Side chains at a minibinder's interface with Salmolysin

The surface of Salmolysin that our binder covers is mostly helical, with a few loop residues alongside. It offers methionines and aromatic rings to pack against, mixed with polar and charged groups. The binder has 70 residues, arranged as two helices joined by an acidic loop.

The target sequence: MNDEKEMSIVNIMNQIMHMEMNCASQSLKQYELKPWQAAMFFSLHQNSGMSQRELAKKMKLTPPTITSGIKKMEKQGLIERRPDEQDQRIMRLYLTEKAENCLEQVWGVINKMEEMLVSGFSIEEKILLRRFLLQMLDNLKQHTERTTDQKNN

The starting binder: GREERRRELEAQLEQAFDLFGAAMNASDERGEVESDDDDDEDDPIARSLRLAAWVAVRWIHSLLRDLAAL

Modelled complex:
Amino acid sequence: MNDEKEMSIVNIMNQIMHMEMNCASQSLKQYELKPWQAAMFFSLHQNSGMSQRELAKKMKLTPPTITSGIKKMEKQGLIERRPDEQDQRIMRLYLTEKAENCLEQVWGVINKMEEMLVSGFSIEEKILLRRFLLQMLDNLKQHTERTTDQKNN
Amino acid sequence: GREERRRELEAQLEQAFDLFGAAMNASDERGEVESDDDDDEDDPIARSLRLAAWVAVRWIHSLLRDLAAL
């Protein structure tokens, strides 16, 4: 009789997020990749040659955390240090070829998981889903703006 | 416009790195304070921090991809 009982949209969204995070963690575990390594790959790929201080600031990491992470990736052959041509006291960080190959695999895994999320949808359904999600986001932005305006009054 | 879109994406990227750093710094502080020889990967707090870091990493990736497409 009650086969039509519906979960709330918020419950559905929370379950999707939780399950997707579990799938992502499991899929990337086969590459023995940790979140900080992936973030460092993305950061150095975007801005090659950053100093350790610049990288720590970008990644919002404390000095002990970034120092430990860089040392570990250097030992793994994923990062190399080169002195700056203008001031050799500054060490610049670069991804190795090994790290670039690893990054391509990570991108592939992430993109495949995004495709899996909408597997079985038609193109029209994907367009509508995107529109609905963007509307939900806009509703929240408008609420935040109203709260900010009231506070500033 | 393209420049306004870029600024929005860059603001979100800052937020994603804030989430990432908060999760990783908290995770590192727990490791330095707790000298636990148990290989208990079922620690709920450690697991939650790791998943939060992965959420941030996935968000960073998506934002960088969108920025590159501008």
């Amino acid at each position: 009789m009650n086969d039509e009982k519906e979960m709330s949209i918020v419950n559905i969204m929370n379950q999707i997020m939780h399950m997707e995070m579990n799938c992502a963690s499991q899929s990337l575990k086969q590459y023995e990749l940790k979140p900080w390594q992936a973030a460092m790959f993305f950061s150095l790929h975007q801005n090659s040659g950053m100093s350790q201080r610049e990288l720590a600031k970008k990644m919002k990491l404390t000095p002990p955390t970034i120092t430990s992470g860089i040392k570990k990736m250097e030992k793994q052959g994923l990062i190399e240090r080169r002195p700056d041509e203008q001031d050799q006291r500054i060490m610049r960080l670069y991804l190795t070829e090994k790290a670039e190959n690893c990054l391509e695999q990570v991108w592939g895994v992430i993109n495949k998981m995004e495709e899996m999320l909408v597997s079985g949808f038609s193109i029209e359904e994907k367009i509508l889903l995107r529109r609905f999600l963007l509307q939900m986001l806009d509703n929240l932005k408008q609420h935040t703006e109203r709260t900010t305006d009231q506070k500033n009054n | 416009g393209r420049e306004e879109r870029r600024r929005e994406l860059e603001a979100q990227l800052e937020q994603a790195f804030d989430l990432f750093g908060a999760a990783m710094n908290a995770s590192d502080e727990r490791g330095e304070v707790e000298s636990d020889d148990d290989d208990d990967e079922d620690d709920p707090i450690a697991r939650s921090l790791r998943l939060a870091a992965w959420v941030a990493v996935r968000w960073i990736h998506s934002l960088l991809r969108d920025l590159a497409a501008l």

Every structure and outcome here is computed, not measured in an experiment. Each mutant is compared with the baseline, the best design so far, which at first is the starting binder.

1. We begin with E14->L, in the binder's first helix, where the glutamate forms a salt bridge with the target's K60. Should this mutant bind worse than the baseline? Yes, it is predicted to, and we set it aside. The leucine finds no lasting partner, and although the binder's E34 gains a hydrogen bond to the target's S68, that apparently does not repay the lost charge pair.

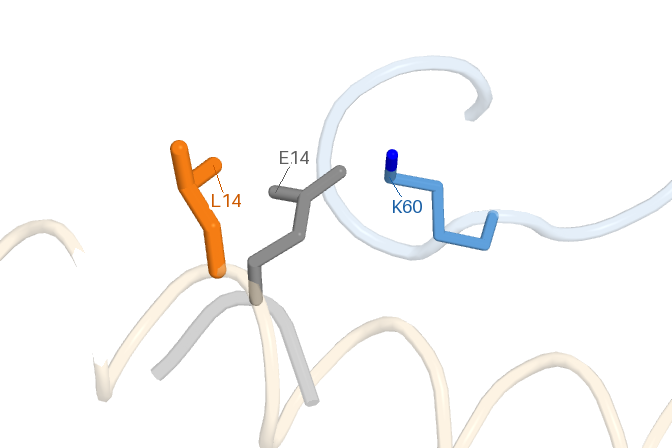
E14->L beside the target's K60, with the old side chain in gray, the new one in orange and the target in blue. In every panel, a dashed line is a polar contact in that particular model; the discussion ignores those that don't recur across predictions.

2. One turn along, the binder's D18 also forms a salt bridge with the target's K60. Does D18->Y affect binding? It doesn't appear to in the prediction, so the baseline stands. The tyrosine lies against K60, and contact between a ring and the lysine's long carbon chain may make up for the salt bridge.

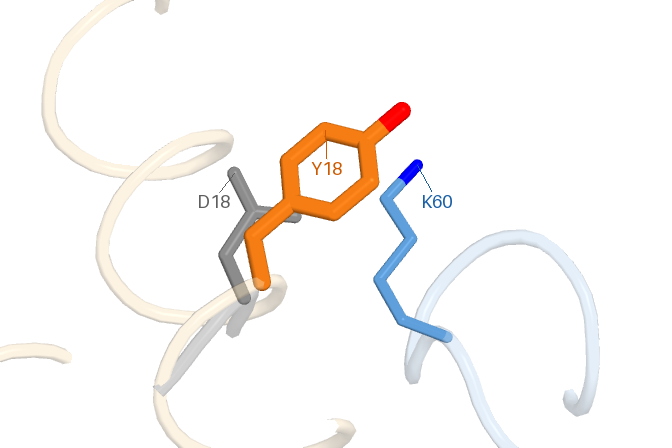
D18->Y with the target's K60.

3. E14->D shortens the binder's other acidic partner for the target's K60 by one carbon. Weaker or stronger? Neither, as computed, and we keep E14. The aspartate still reaches K60. Set beside the leucine mutant, this suggests that charge matters more here than exact length.

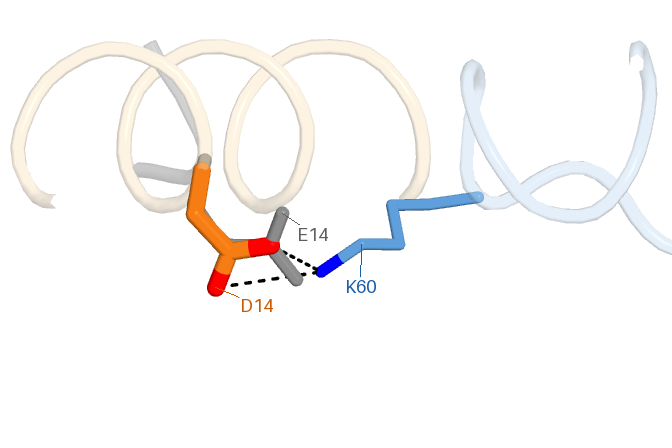
E14->D with the target's K60.

4. N25->M replaces a first-helix asparagine that hydrogen-bonds to the target's backbone at K60 and T62 and rests against L61 and T62. Would you expect binding to suffer? It is predicted to, so N25 stays. Methionine makes no stable contact, and the binder's D28 loses its hold on the target's T65. Elsewhere the binder's E34 and V57 pick up the target's S68 and F42, respectively. The likely trouble is that methionine cannot supply the hydrogen bonds an amide offers to a loop's backbone.

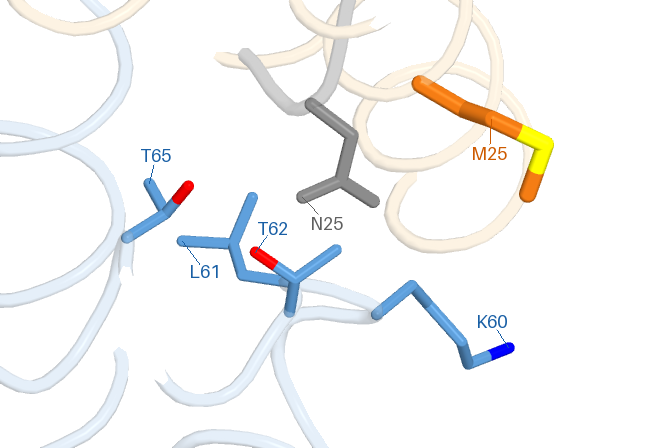
N25->M with the target's K60, L61, T62 and T65.

5. In the binder's second helix, L64 leans on the target's F42. Does L64->M make a difference? Predicted binding is about the same, and the baseline is unchanged. Methionine keeps F42 and also reaches the target's Q46, so either nonpolar side chain seems to serve, with no evident reward for the extra reach.

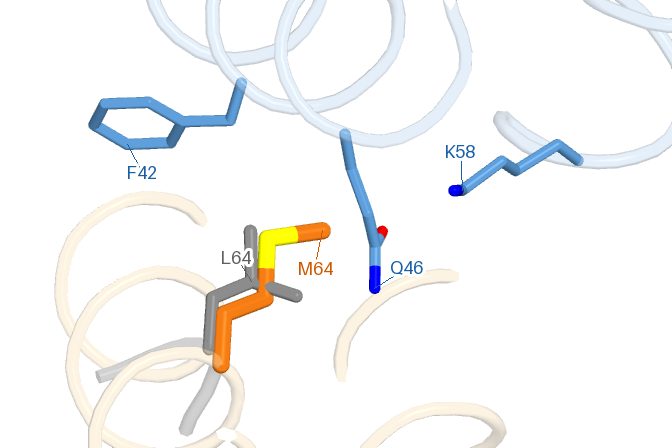
L64->M with the target's F42, Q46 and K58.

6. G21->D puts an acidic side chain on the first helix, where glycine only grazes the target's M59, K60 and L61. Is the result weaker or stronger? Far weaker, by prediction, and we drop it. The mutant cannot be placed reliably on the target, so we have no new contacts to read. Perhaps glycine's lack of a side chain is what lets the helix lie so close.

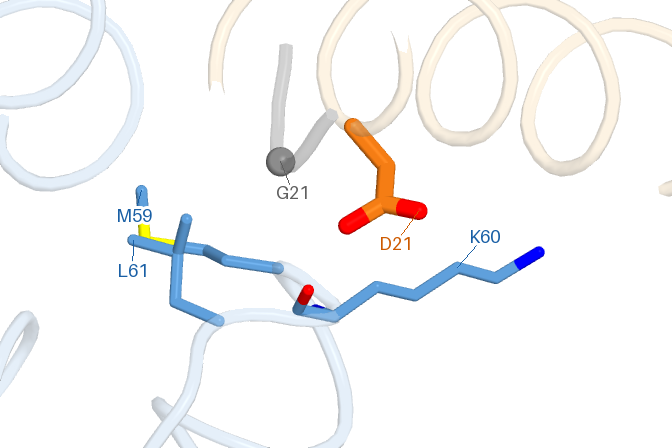
G21->D with the target's M59, K60 and L61.

7. G21->W puts a large, uncharged ring at that same point of light contact. Should it bind worse than the baseline? Yes, the prediction is far worse, and glycine stays. Again no dependable arrangement of the complex emerges. Since both an acid and an aromatic fail, lack of room is a likelier explanation than charge alone.

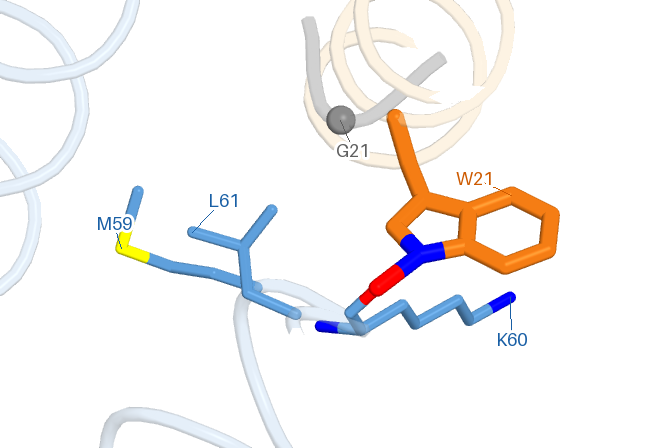
G21->W with the target's M59, K60 and L61.

8. Near the end of the second helix, the binder's R65 hydrogen-bonds to the target's N111 and forms a salt bridge with its E114. Does R65->K alter binding? Not appreciably in the prediction, so we retain arginine. Lysine keeps the bond to N111 but loses the bridge, while the binder's E14 settles against the target's K60. The bridge from position 65 seems dispensable.

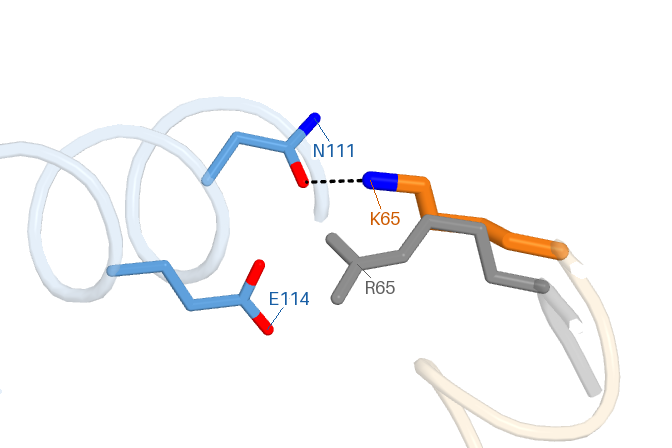
R65->K with the target's N111 and E114.

9. V55->L enlarges a second-helix residue that touches the target's M21. Stronger, then, or weaker? Neither is predicted, and valine remains. The leucine meets the target's M17 instead, and trading one methionine for another is plausibly an even exchange.

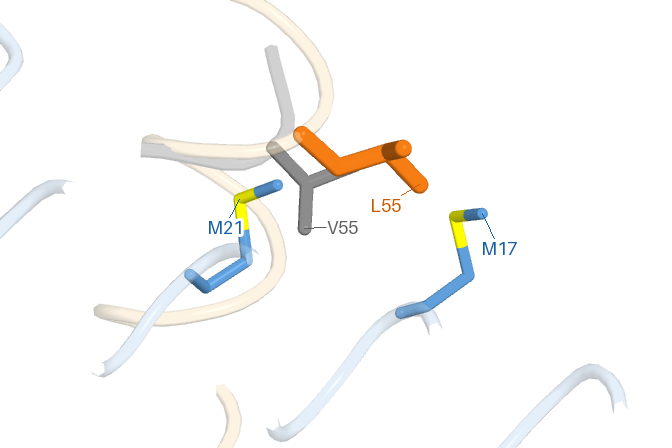
V55->L with the target's M17 and M21.

10. The binder's L51, a turn earlier, also sits against the target's M21. Should L51->P cost us anything? Yes, predicted binding is far worse, and we keep leucine. Yet proline still touches M21, and the binder's D28 and V57 gain contacts with the target's T62 and F42, respectively. The contacts do not explain the loss. Proline lacks the backbone hydrogen that a helix uses for bonding, so it may destabilize the second helix.

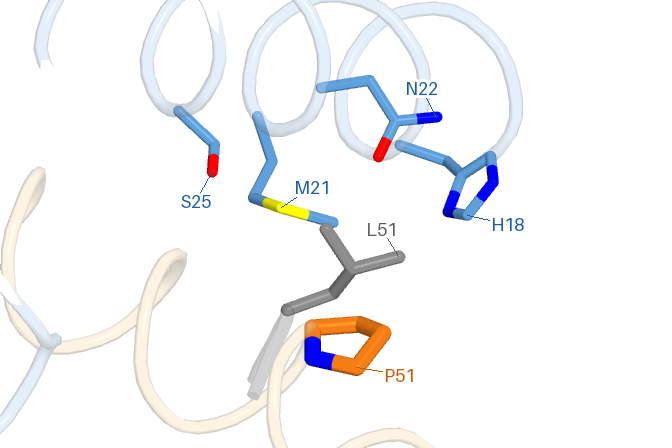
L51->P with the target's H18, M21, N22 and S25.

11. L13->D changes a first-helix leucine that has no persistent contact with the target. Does that affect binding? It seems to: predicted binding weakens sharply, and the mutant is discarded. With no trustworthy placement on the target, we can only infer a cause. The leucine may help hold the binder's helices together, a job for which a charged aspartate is poorly suited.

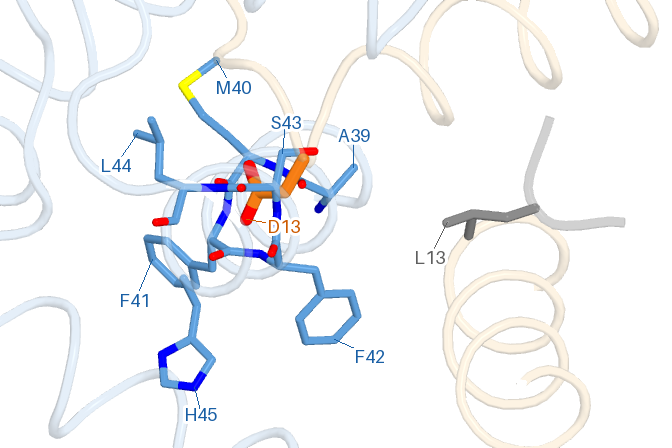
L13->D, laid onto the earlier design's pose, with the target's A39 through H45.

12. R50->L replaces a second-helix arginine that just brushes the target's P35. Weaker or stronger? Stronger, as predicted by the comparison, and this mutant becomes the baseline. Leucine nestles against the target's M21 and P35, a nonpolar patch that probably suits it better than it suits a charged group. Contacts elsewhere may contribute: the binder's E34 and R47 hydrogen-bond to the target's S68 and N22, respectively, and the binder's D36 forms a salt bridge with the target's K72.

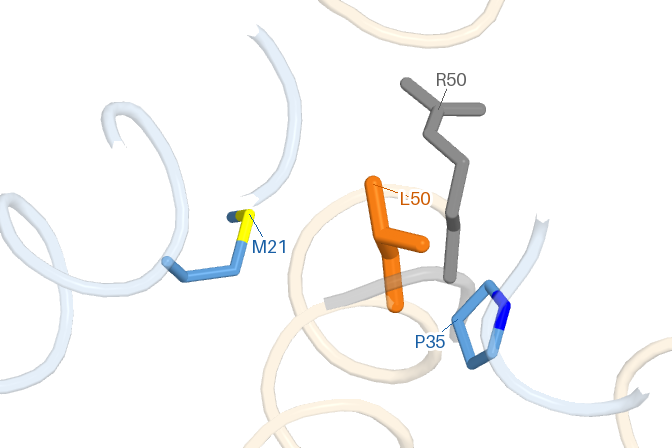
R50->L with the target's M21 and P35.

13. With L50 in place, G21->E returns us to the glycine that skims the target's M59, K60 and L61. Should this mutant fall below the new baseline? Yes, far below in predicted binding, so it goes no further. It has no convincing bound position. Glutamate is longer and more flexible than aspartate but fares poorly too, which fits the idea that space is short here.

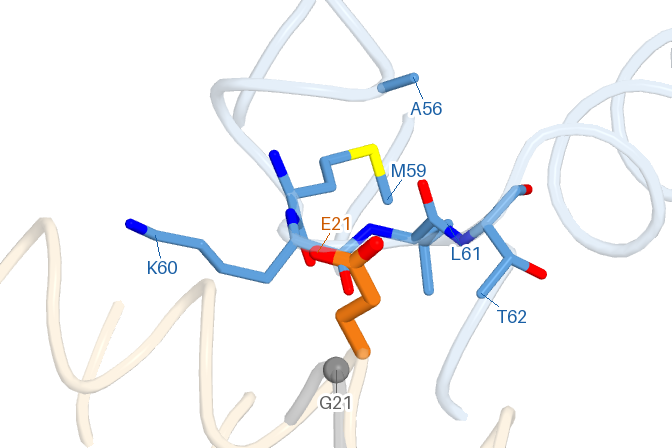
G21->E, laid onto the earlier design's pose, with the target's A56, M59, K60, L61 and T62.

14. On the second helix, the binder's H61 lies against the target's F42, W107 and I110. Does H61->D change anything? It seems to: predicted binding improves, and D61 joins L50 in the baseline. Aspartate stays in contact with F42 and I110 and now hydrogen-bonds to W107. Tryptophan's ring NH is a donor and a carboxylate is a good acceptor, which may explain why an acid suits this otherwise greasy site.

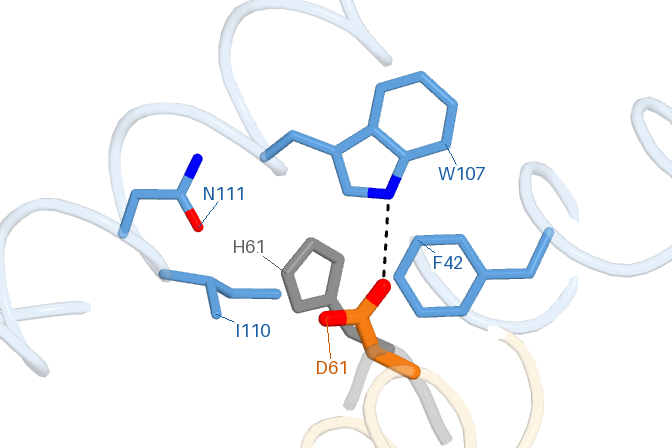
H61->D with the target's F42, W107, I110 and N111.

15. A53->I enlarges a second-helix alanine that touches the target's P35 in the starting design but has no consistent contact in the present baseline. Is it weaker or stronger? The prediction is stronger, and we carry I53 forward too. Isoleucine reaches the target's P35 and W36, probably filling space that alanine leaves empty. Meanwhile the binder's W54 gives up P35, and its R58 gains a salt bridge with the target's E114.

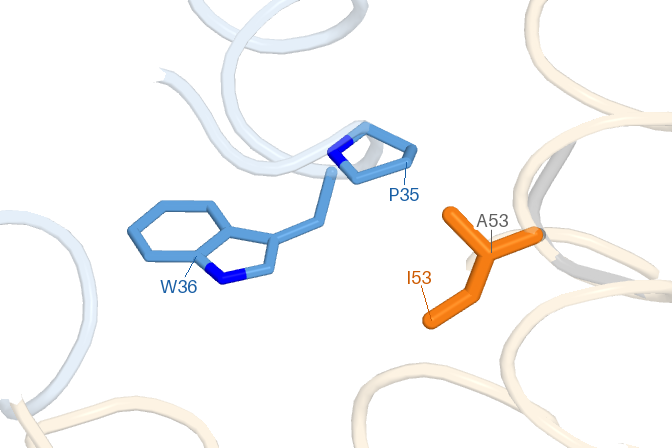
A53->I with the target's P35 and W36.

16. I45->V trims a second-helix residue that makes no regular contact with the target. Should we expect a poorer binder? No, it is computed to be about the same, and the baseline holds. Valine does not engage the target either, and so modest a change presumably leaves the helix much as it is.

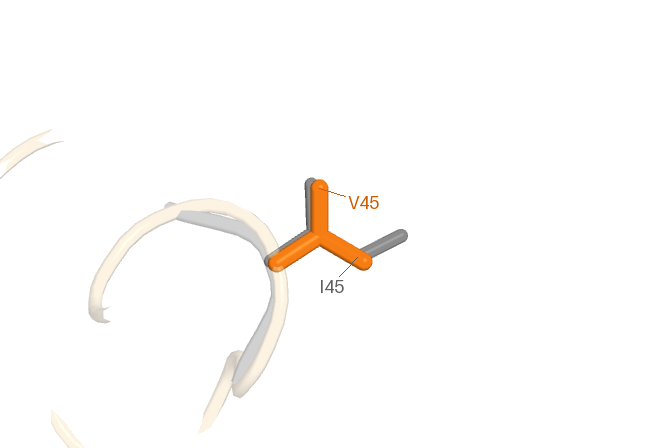
I45->V, with no target residue near enough to be drawn.

17. In the binder's loop, E34 now rests against the target's S68. Does cutting it back with E34->A affect binding? It doesn't appear to in the prediction, and we leave E34 in place. Alanine makes only glancing contact with the target's K72, suggesting that the glutamate's contact with S68 contributes little.

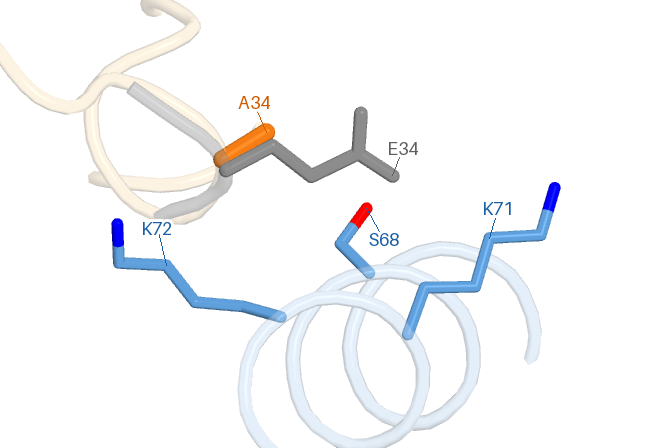
E34->A with the target's S68, K71 and K72.

18. The binder's I60, in the second helix, makes only faint contact with the target's A39 and F42. Weaker or stronger with I60->E? Much weaker, the prediction says, and isoleucine stays. No reliable bound arrangement is found. The position may be partly buried between the binder's helices and the target, where a charge would lose contact with water without gaining a partner.

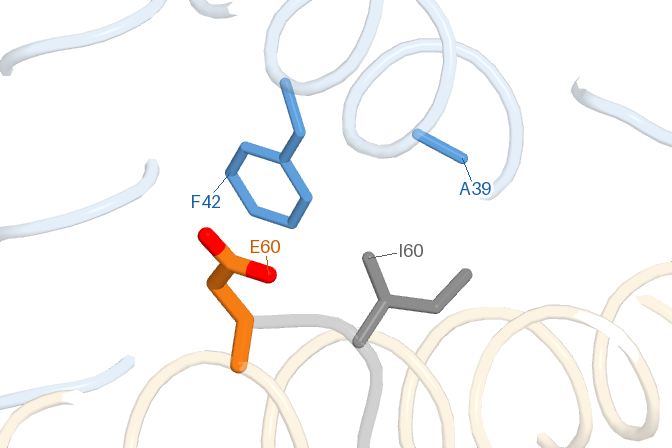
I60->E, laid onto the earlier design's pose, with the target's A39 and F42.

19. E34->D shortens the loop glutamate that touches the target's S68, this time preserving its charge. Should it bind worse than the baseline? No, predicted binding is about equal, and the baseline stands. Aspartate forms a salt bridge with the target's K71, but alanine does as well without one, so this pairing is probably worth little.

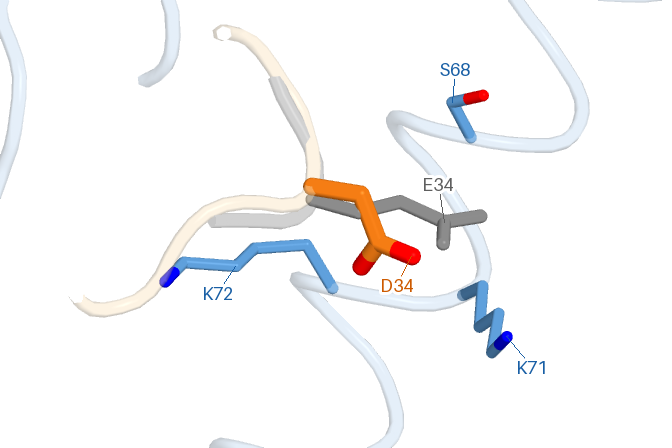
E34->D with the target's S68, K71 and K72.

The best design of the series carries R50->L, H61->D and A53->I. It is predicted to bind far better than the starting binder, and its interface is modelled with confidence.

Its sequence: GREERRRELEAQLEQAFDLFGAAMNASDERGEVESDDDDDEDDPIARSLLLAIWVAVRWIDSLLRDLAAL

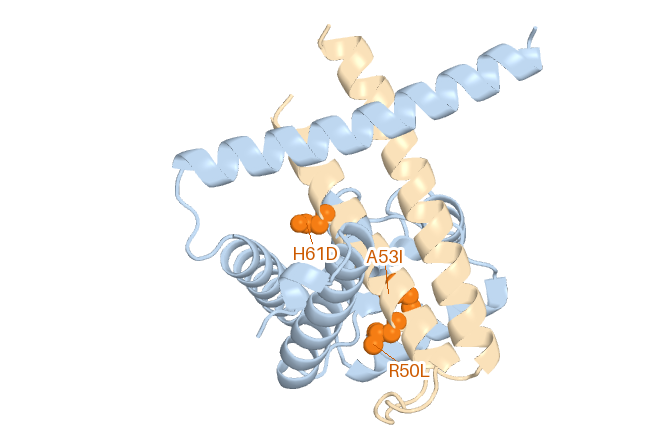
The whole final complex, with the target in pale blue, the binder in pale orange and the side chains that differ from the start as orange spheres.

So what does this target want from a binder? Along the first helix, the predictions favor an acid at 14 for the target's K60, glycine at 21, and asparagine at 25 to bond with the backbone of the target's loop. Around them, the binder's F17, F20 and M24 cover a patch that includes the target's W36, M59 and L61, and its D28 bonds to the target's T65, though no mutant tests these positions.

Along the second helix, the predictions favor substantial nonpolar side chains: leucine at 50 and 51 and isoleucine at 53, which together meet the target's M17, M21, P35 and W36. At 61 they favor aspartate, which can accept a hydrogen bond from the target's W107. The binder's W54 and V57 add packing and its R58 adds salt bridges, again untested. Binder positions 18, 34, 45, 55, 64 and 65 tolerate the mutations tried, with no clear predicted gain.

And what should we avoid? The predictions count against trading the polar contacts at 14 and 25 for nonpolar side chains. They count far more heavily against adding a side chain at 21, proline at 51, or an acid in place of L13 or I60, even though L13, G21 and I60 make little or no contact with the target.